# Minibinder mutants against a NIPSNAP family protein

The target is a NIPSNAP family protein from Solirubrobacter, possibly a single domain of it.

Target sequence: MLYLYANVKIEYGRLPAFNEAMVTVKRVMEANGWRLVGGWMTLVGDLHEVHDVWEVEDANAVPTAFAAAYQDPDFVQAAEALSKIIDREVLSLVTKTPYSP

Starting binder sequence: MARLVFRFEDLSLGDVPEAAIFVLRFVADHGLSVQVVIDKNKDGTFTVDFDIVAEDESQAPYLDELERVLRELRREFERRRQ

A model of the two together, with the target as the first chain:
Amino acid sequence: MLYLYANVKIEYGRLPAFNEAMVTVKRVMEANGWRLVGGWMTLVGDLHEVHDVWEVEDANAVPTAFAAAYQDPDFVQAAEALSKIIDREVLSLVTKTPYSP
Amino acid sequence: MARLVFRFEDLSLGDVPEAAIFVLRFVADHGLSVQVVIDKNKDGTFTVDFDIVAEDESQAPYLDELERVLRELRREFERRRQ
């Protein structure tokens, strides 16, 4: 098991629109083999920052699911909306530490 | 350890997933590590940075091959903007 970590910086005031678009993203990515482990939004710190962690079977599951997702018109529409909302996105592929549950 | 840092400047929205999927598949196929940073520019285009690491030195030629292909892809994206 590997994990895709997404650190997303969202344009000020656009969090409701981000959350709305992410409903579609979650549905489509989970239909293509990813599993959302959790999503966290900054309460104190760098505001308008979201941290999502996805479980993936292996490294190839990442590009495979993206390729499938971009064939889904609902996903393409959500991605278009996100392109106007997200200022910066950092994607990292990571493994659990030994002390992680 | 061998490392490739590669940047695409001023990509259209449609070009971003093409670049990302290509790099992520190459990295997955060769057991490399990657971080991807996508920044939205003020004009609505995107800057995409790839930081790719080969932990095993025997994989360094794959990074050279990847860099060559990415330079070609960048030229193609630039051509599309004309």

All structures here, and all gains, losses and ties in binding, are computed rather than measured.

## Q35R + K40M

Both mutations fall in the binder's second strand. In the parent, for now the starting design, Q35 rests against target V90. K40 lies against target D87, shares a backbone hydrogen bond with it, and also hydrogen-bonds to the backbone of target K84. If Q35R + K40M were made, binding would probably be severely compromised.

The mutant has no reliable modelled placement on the target, so its contacts are unknown. Methionine lacks lysine's charged, hydrogen-bonding tip, and arginine adds bulk and charge beside a valine. Either could be responsible.

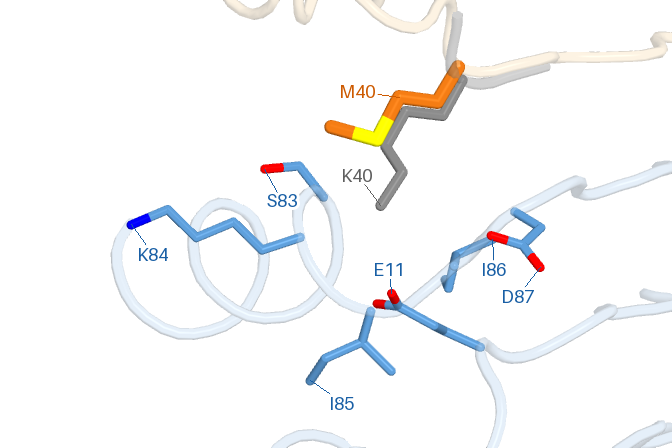
K40M near target E11, S83, K84, I85, I86 and D87, with the old side chain in gray, the new one in orange and target residues in blue. Throughout, dashed lines are the polar contacts of just the one model drawn; the discussion ignores those that don't recur across predictions.

## V34S + V37R

In the same binder strand, V34 only grazes target L91, S92 and L93, while V37 sits against target R88 and V90. With V34S + V37R, the binder is predicted to grip the target less well than the parent does.

S34 brushes only target L93. R37 keeps both of valine's partners but brings a positive charge close to target R88, and binder D39 loses its contact and salt bridge with that arginine. Repulsion is a plausible cause, though V34S may contribute.

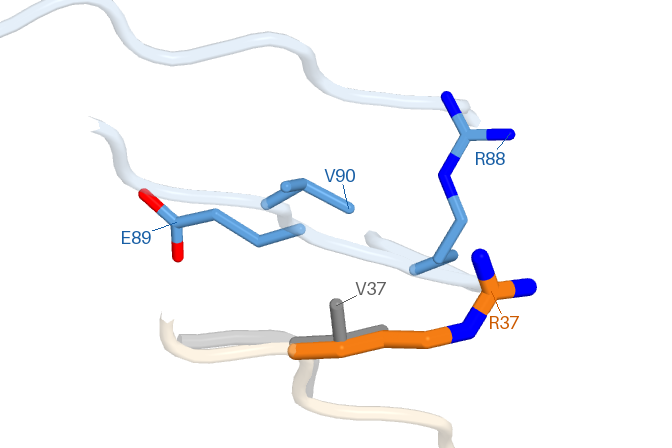
V37R with target R88, E89 and V90.

## P17K

Binder P17, in the first helix, lies against target Y70. Per the model, binding after P17K moves downward relative to the parent.

K17 still touches the tyrosine, and binder K40 even gains a salt bridge to target D87, so the contacts do not explain the drop. A compact proline ring may suit the aromatic side chain better than a flexible, charged lysine does.

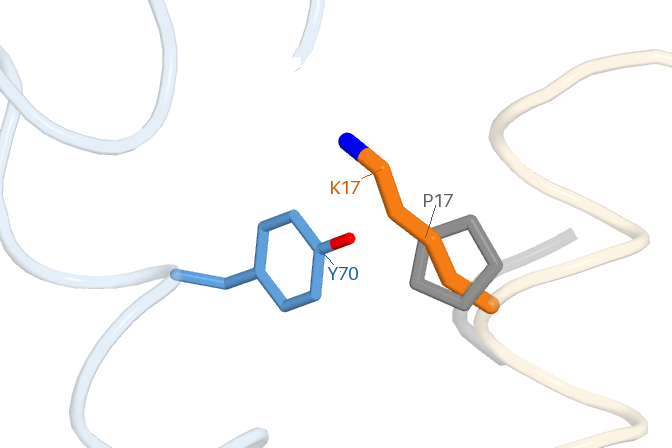
P17K beside target Y70.

## K40E

This mutation reverses the charge of binder K40, which hydrogen-bonds to the backbones of target K84 and D87 and lies against the latter. Checked in silico, K40E looks like a major downgrade.

No dependable bound arrangement emerges. Glutamate would face the acidic target residues D87 and E11, and it cannot donate a side-chain hydrogen bond to a backbone carbonyl. This single mutation suggests that the site needs a positive donor, which would also fit the result for Q35R + K40M.

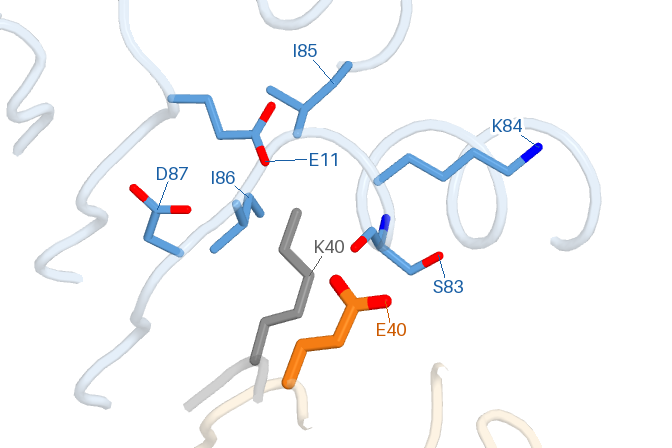
K40E near target E11, S83, K84, I85, I86 and D87.

## D39L

Binder D39, in the second strand, lies against target R88 and forms a salt bridge with it. D39L versus the parent: weaker predicted binding.

Leucine still touches the arginine but cannot pair with its charge, and neighboring binder K40 no longer nestles against target D87. Nonpolar contact appears to be a poor substitute for the ion pair.

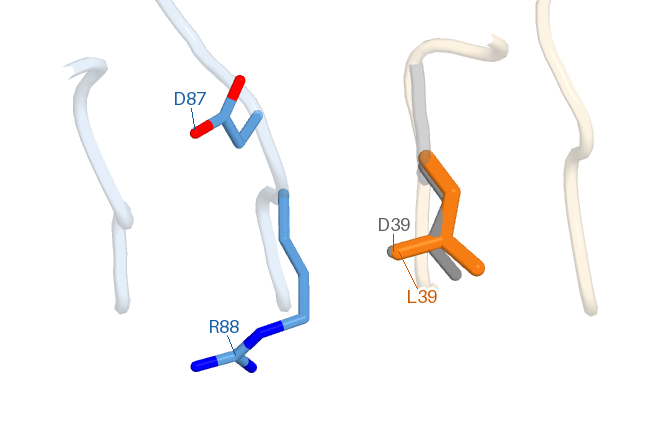
D39L with target D87 and R88.

## F46Y

Binder F46, in the third strand, leans on target S83. If F46Y were made, binding would probably be about unchanged.

Tyrosine trades that contact for a hydrogen bond to the backbone of target S83, and binder K40 shifts its own hydrogen bond from the backbone of target K84 to that of S83. These exchanges may roughly cancel. The mutation is not carried forward.

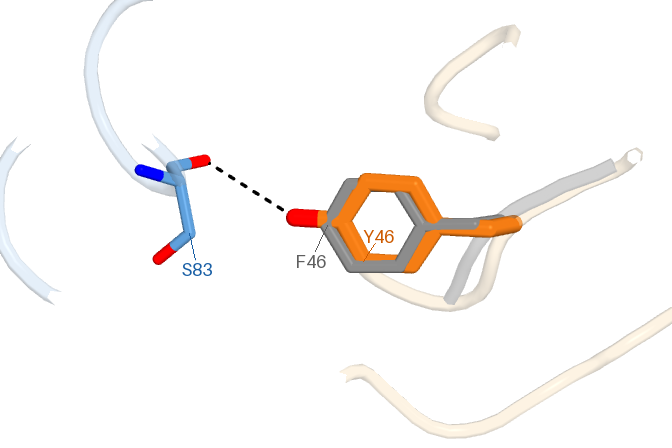
F46Y beside target S83.

## I21M + V36A

Binder I21, in the first helix, fits against target F66 and A67. Binder V36, in the second strand, shares a backbone hydrogen bond with target L91. With I21M + V36A, the binder is expected to grip the target far less well.

The model cannot place this mutant with any certainty. Methionine may fit the hydrophobic patch less snugly than isoleucine. Alanine can still make the backbone bond, but it favors strands less than valine and may loosen the binder's fold. The two effects cannot be separated here.

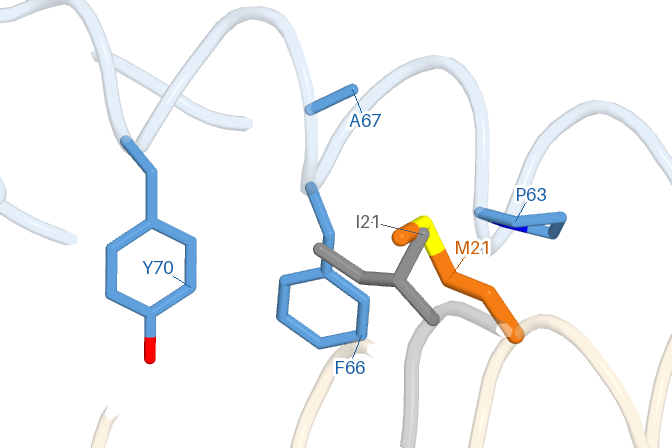
I21M near target P63, F66, A67 and Y70.

## R25E + D39M

Binder R25, in the first helix, touches target P63 and hydrogen-bonds to target T64, while binder D39 has its salt bridge to target R88. Per the model, binding after R25E + D39M falls below the parent's.

E25 stays against target P63 but loses the hydrogen bond. M39 behaves like the earlier leucine: it touches target R88 without a salt bridge, and binder K40 again stops resting on target D87. The change at position 39 could account for the decline, leaving the cost of R25E uncertain.

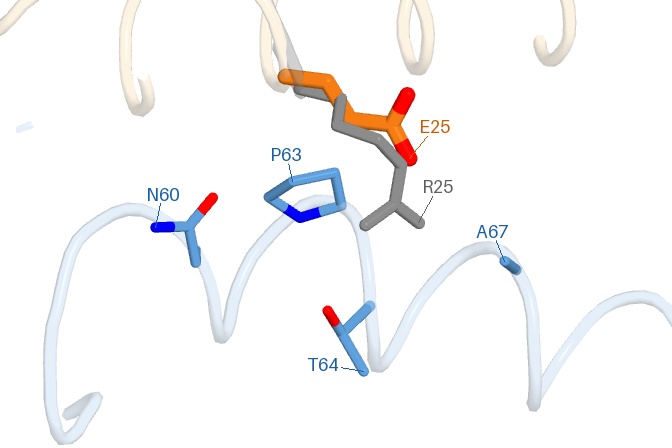
R25E near target N60, P63, T64 and A67.

## L13H

Binder L13, in the first helix, contacts E80 and S83 on a target helix. Checked in silico, L13H looks like an upgrade.

Histidine keeps both contacts and also reaches target A79. A polar ring may suit this largely polar surface better than leucine does. Binder K40 gains a salt bridge to target D87 too, although the same bridge appears with P17K and evidently does not ensure a gain. The L13H mutant becomes the parent.

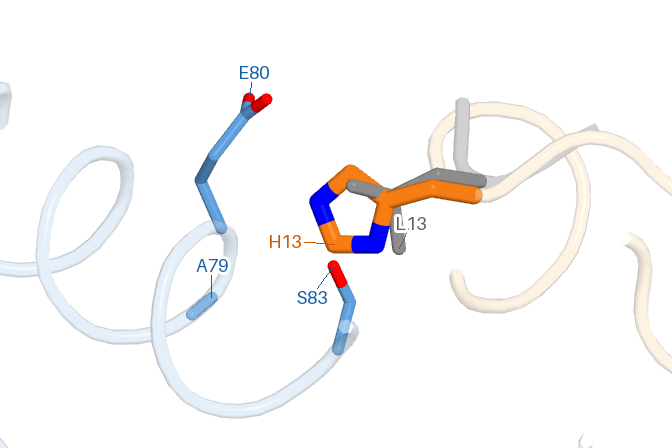
L13H with target A79, E80 and S83.

## K40R

In the new parent, binder K40 forms salt bridges with target E11 and D87, lies against D87, and hydrogen-bonds to the backbones of target K84 and D87. K40R versus the parent: stronger predicted binding.

Arginine retains both salt bridges and the backbone pairing with target D87. It now lies along target K84 as well, and its side-chain hydrogen bond goes to the backbone of target I86 instead. The broad guanidinium group probably serves this cluster of carboxylates and carbonyls better than a single amine, in keeping with the poor results when the positive charge is removed. The parent now carries L13H + K40R.

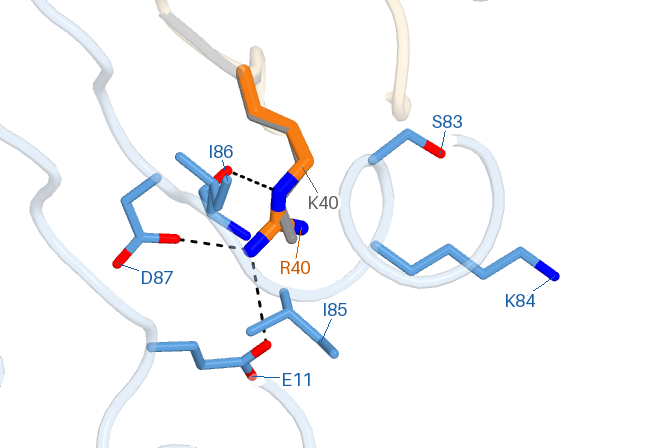
K40R among target E11, S83, K84, I85, I86 and D87.

## D29N

Binder D29, in the first helix, makes only glancing contact with target N60. If D29N were made, binding would probably be much the same.

Asparagine is just as marginal a partner for target N60, suggesting that the charge matters little at this edge of the interface. The parent keeps D29.

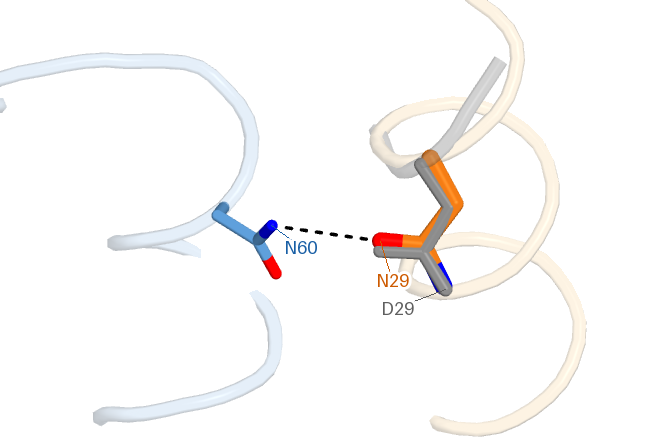
D29N beside target N60.

## I38Y

Binder I38, in the second strand, engages the target through a backbone hydrogen bond with E89. With I38Y, the binder's predicted grip on the target is worse.

Tyrosine preserves that bond and adds side-chain contacts with target E89 and L91, so the contacts alone would not suggest a loss. The large ring may crowd the junction between the paired strands, or fit the binder's own fold less well than a beta-branched residue.

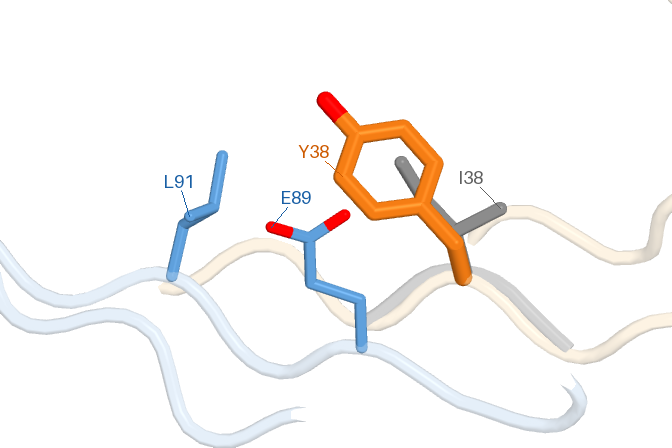
I38Y with target E89 and L91.

## I38V

Here binder I38, with its backbone bond to target E89, is shortened by one carbon. Per the model, binding after I38V moves neither up nor down to any clear degree.

Valine makes the same backbone bond and adds nothing. Taken with I38Y, this suggests that a modest, strand-favoring side chain is enough here. The parent keeps I38.

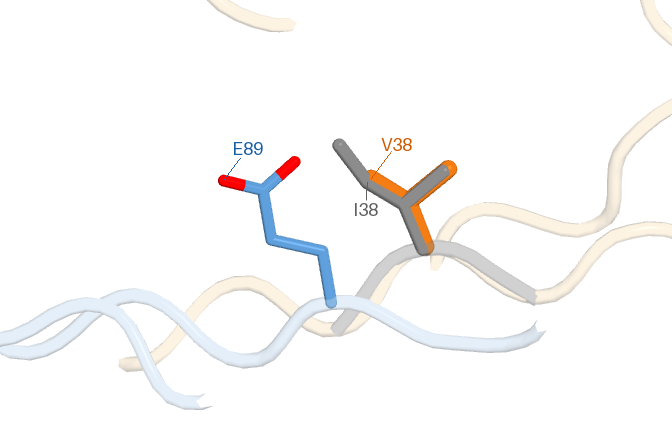
I38V beside target E89.

## L24I

Binder L24, in the first helix, sits against target P63 and F66. Checked in silico, L24I looks like a downgrade.

Isoleucine touches target V62 and P63 but loses F66, and binder I21 loses contact with target A67. The two side chains are the same size, so shape is the likely issue: branching nearer the backbone seems to disturb how the two helices meet.

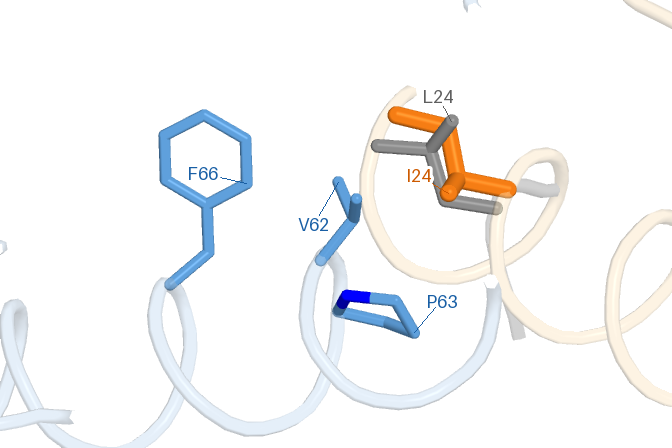
L24I with target V62, P63 and F66.

## P17L + L24W

Both mutations enlarge residues in the binder's first helix, where P17 meets target Y70 and L24 meets target P63 and F66. P17L + L24W versus the parent: weaker predicted binding.

L17 still touches target Y70. W24 keeps target P63 and reaches target L4, V62 and L91 but, like isoleucine, gives up F66. That shared loss suggests the phenylalanine contact is worth more than a wider reach. Replacing P17 is also unfavorable in P17K, however, so neither mutation can take sole blame.

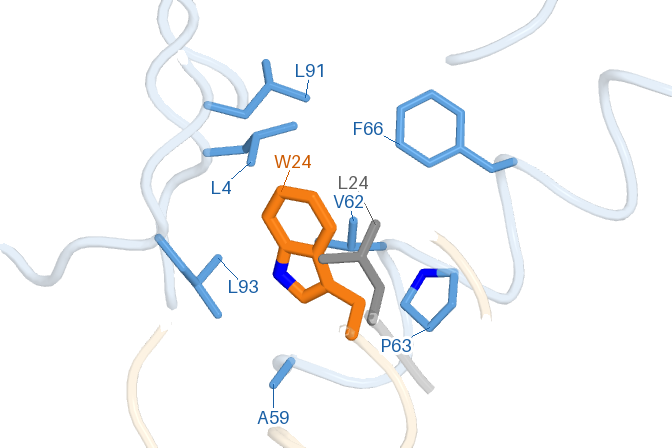
L24W among target L4, A59, V62, P63, F66, L91 and L93.

## F46H + V53T

Both positions are in the binder's third strand. F46 rests on target S83, while V53 has no consistent contact with the target. If F46H + V53T were made, binding would probably be improved.

H46 hydrogen-bonds to the backbone of target S83, and T53 remains out of regular contact. Histidine's location makes it the more obvious contributor, but tyrosine bonds to the same backbone without a gain, so the bond alone is not an explanation. The smaller ring may fit better, or T53 may act through the binder's fold. Both mutations join the parent.

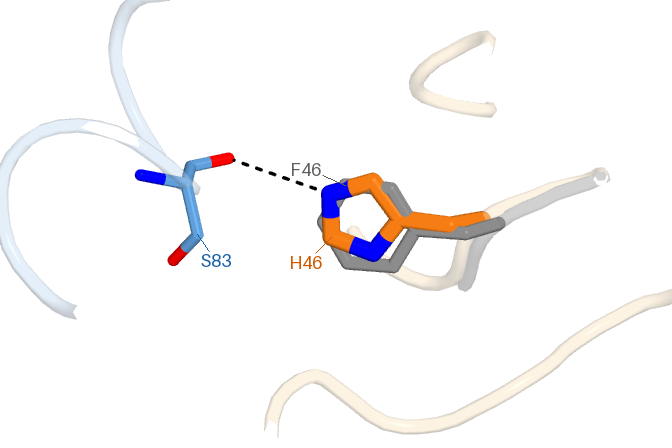
F46H beside target S83.

## I21V

Binder I21 sits in the first helix against target F66 and A67. With I21V, the binder is predicted to hold the target less firmly.

Valine only skims target P63, F66 and A67, so the missing carbon probably leaves this hydrophobic patch underfilled. Methionine also fares badly here, though only alongside V36A. The parent keeps I21.

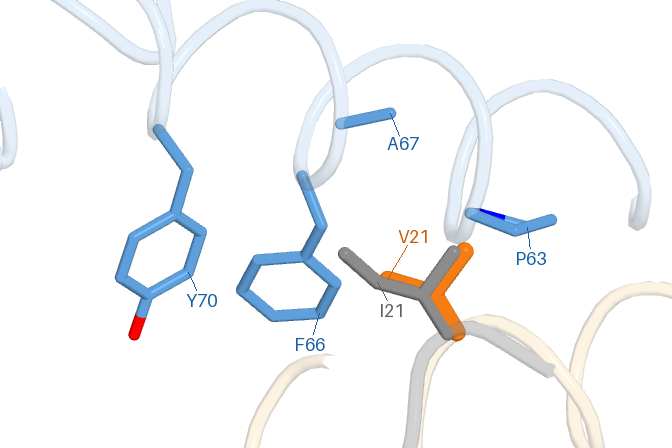
I21V near target P63, F66, A67 and Y70.

## The resulting design

The best design overall carries L13H + K40R + F46H + V53T. It is predicted to bind far better than the starting design, with a confidently modelled interface.

Final binder sequence: MARLVFRFEDLSHGDVPEAAIFVLRFVADHGLSVQVVIDRNKDGTHTVDFDITAEDESQAPYLDELERVLRELRREFERRRQ

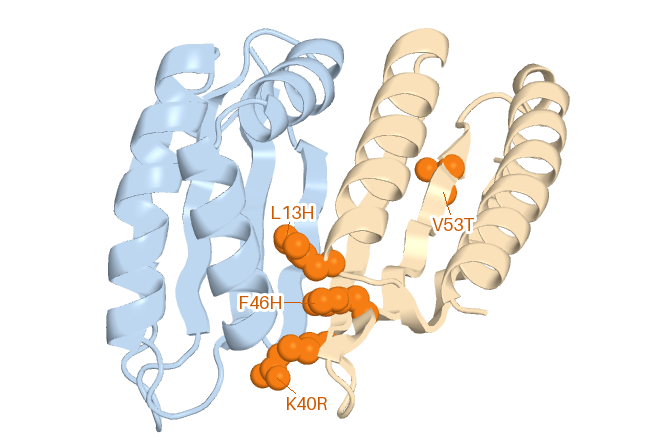
The final complex, with the target in pale blue, the binder in pale orange and the side chains that differ from the start as orange spheres.

## What this target wants from a binder

The predictions favor a binder strand paired with the target's strand, through backbone hydrogen bonds from binder positions 36, 38 and 40 to target L91, E89 and D87. Binder Q35 and V37 cover target V90, with Q35 also hydrogen-bonding to target S92, and isoleucine or valine suffices at position 38. Charges should be complementary: aspartate at binder position 39 for target R88, and a positive residue at 40, preferably arginine, for target E11 and D87.

Along the binder's first helix, the predictions favor closely fitted nonpolar side chains: P17 against target Y70, I21 against target F66 and A67, and L24 against target P63 and F66. Binder R25 and A28 extend this face to target P63, A59 and N60. Near target S83, histidine is favored at binder position 13, and also at 46, though there only as tested with V53T.

The predictions argue against an acid at binder position 40, a nonpolar residue at 39, a bulky ring at 38 and probably a positive charge at 37. They also discourage shortening I21, replacing P17, or reshaping position 24 so that it leaves target F66, even when the substitute touches more of the target.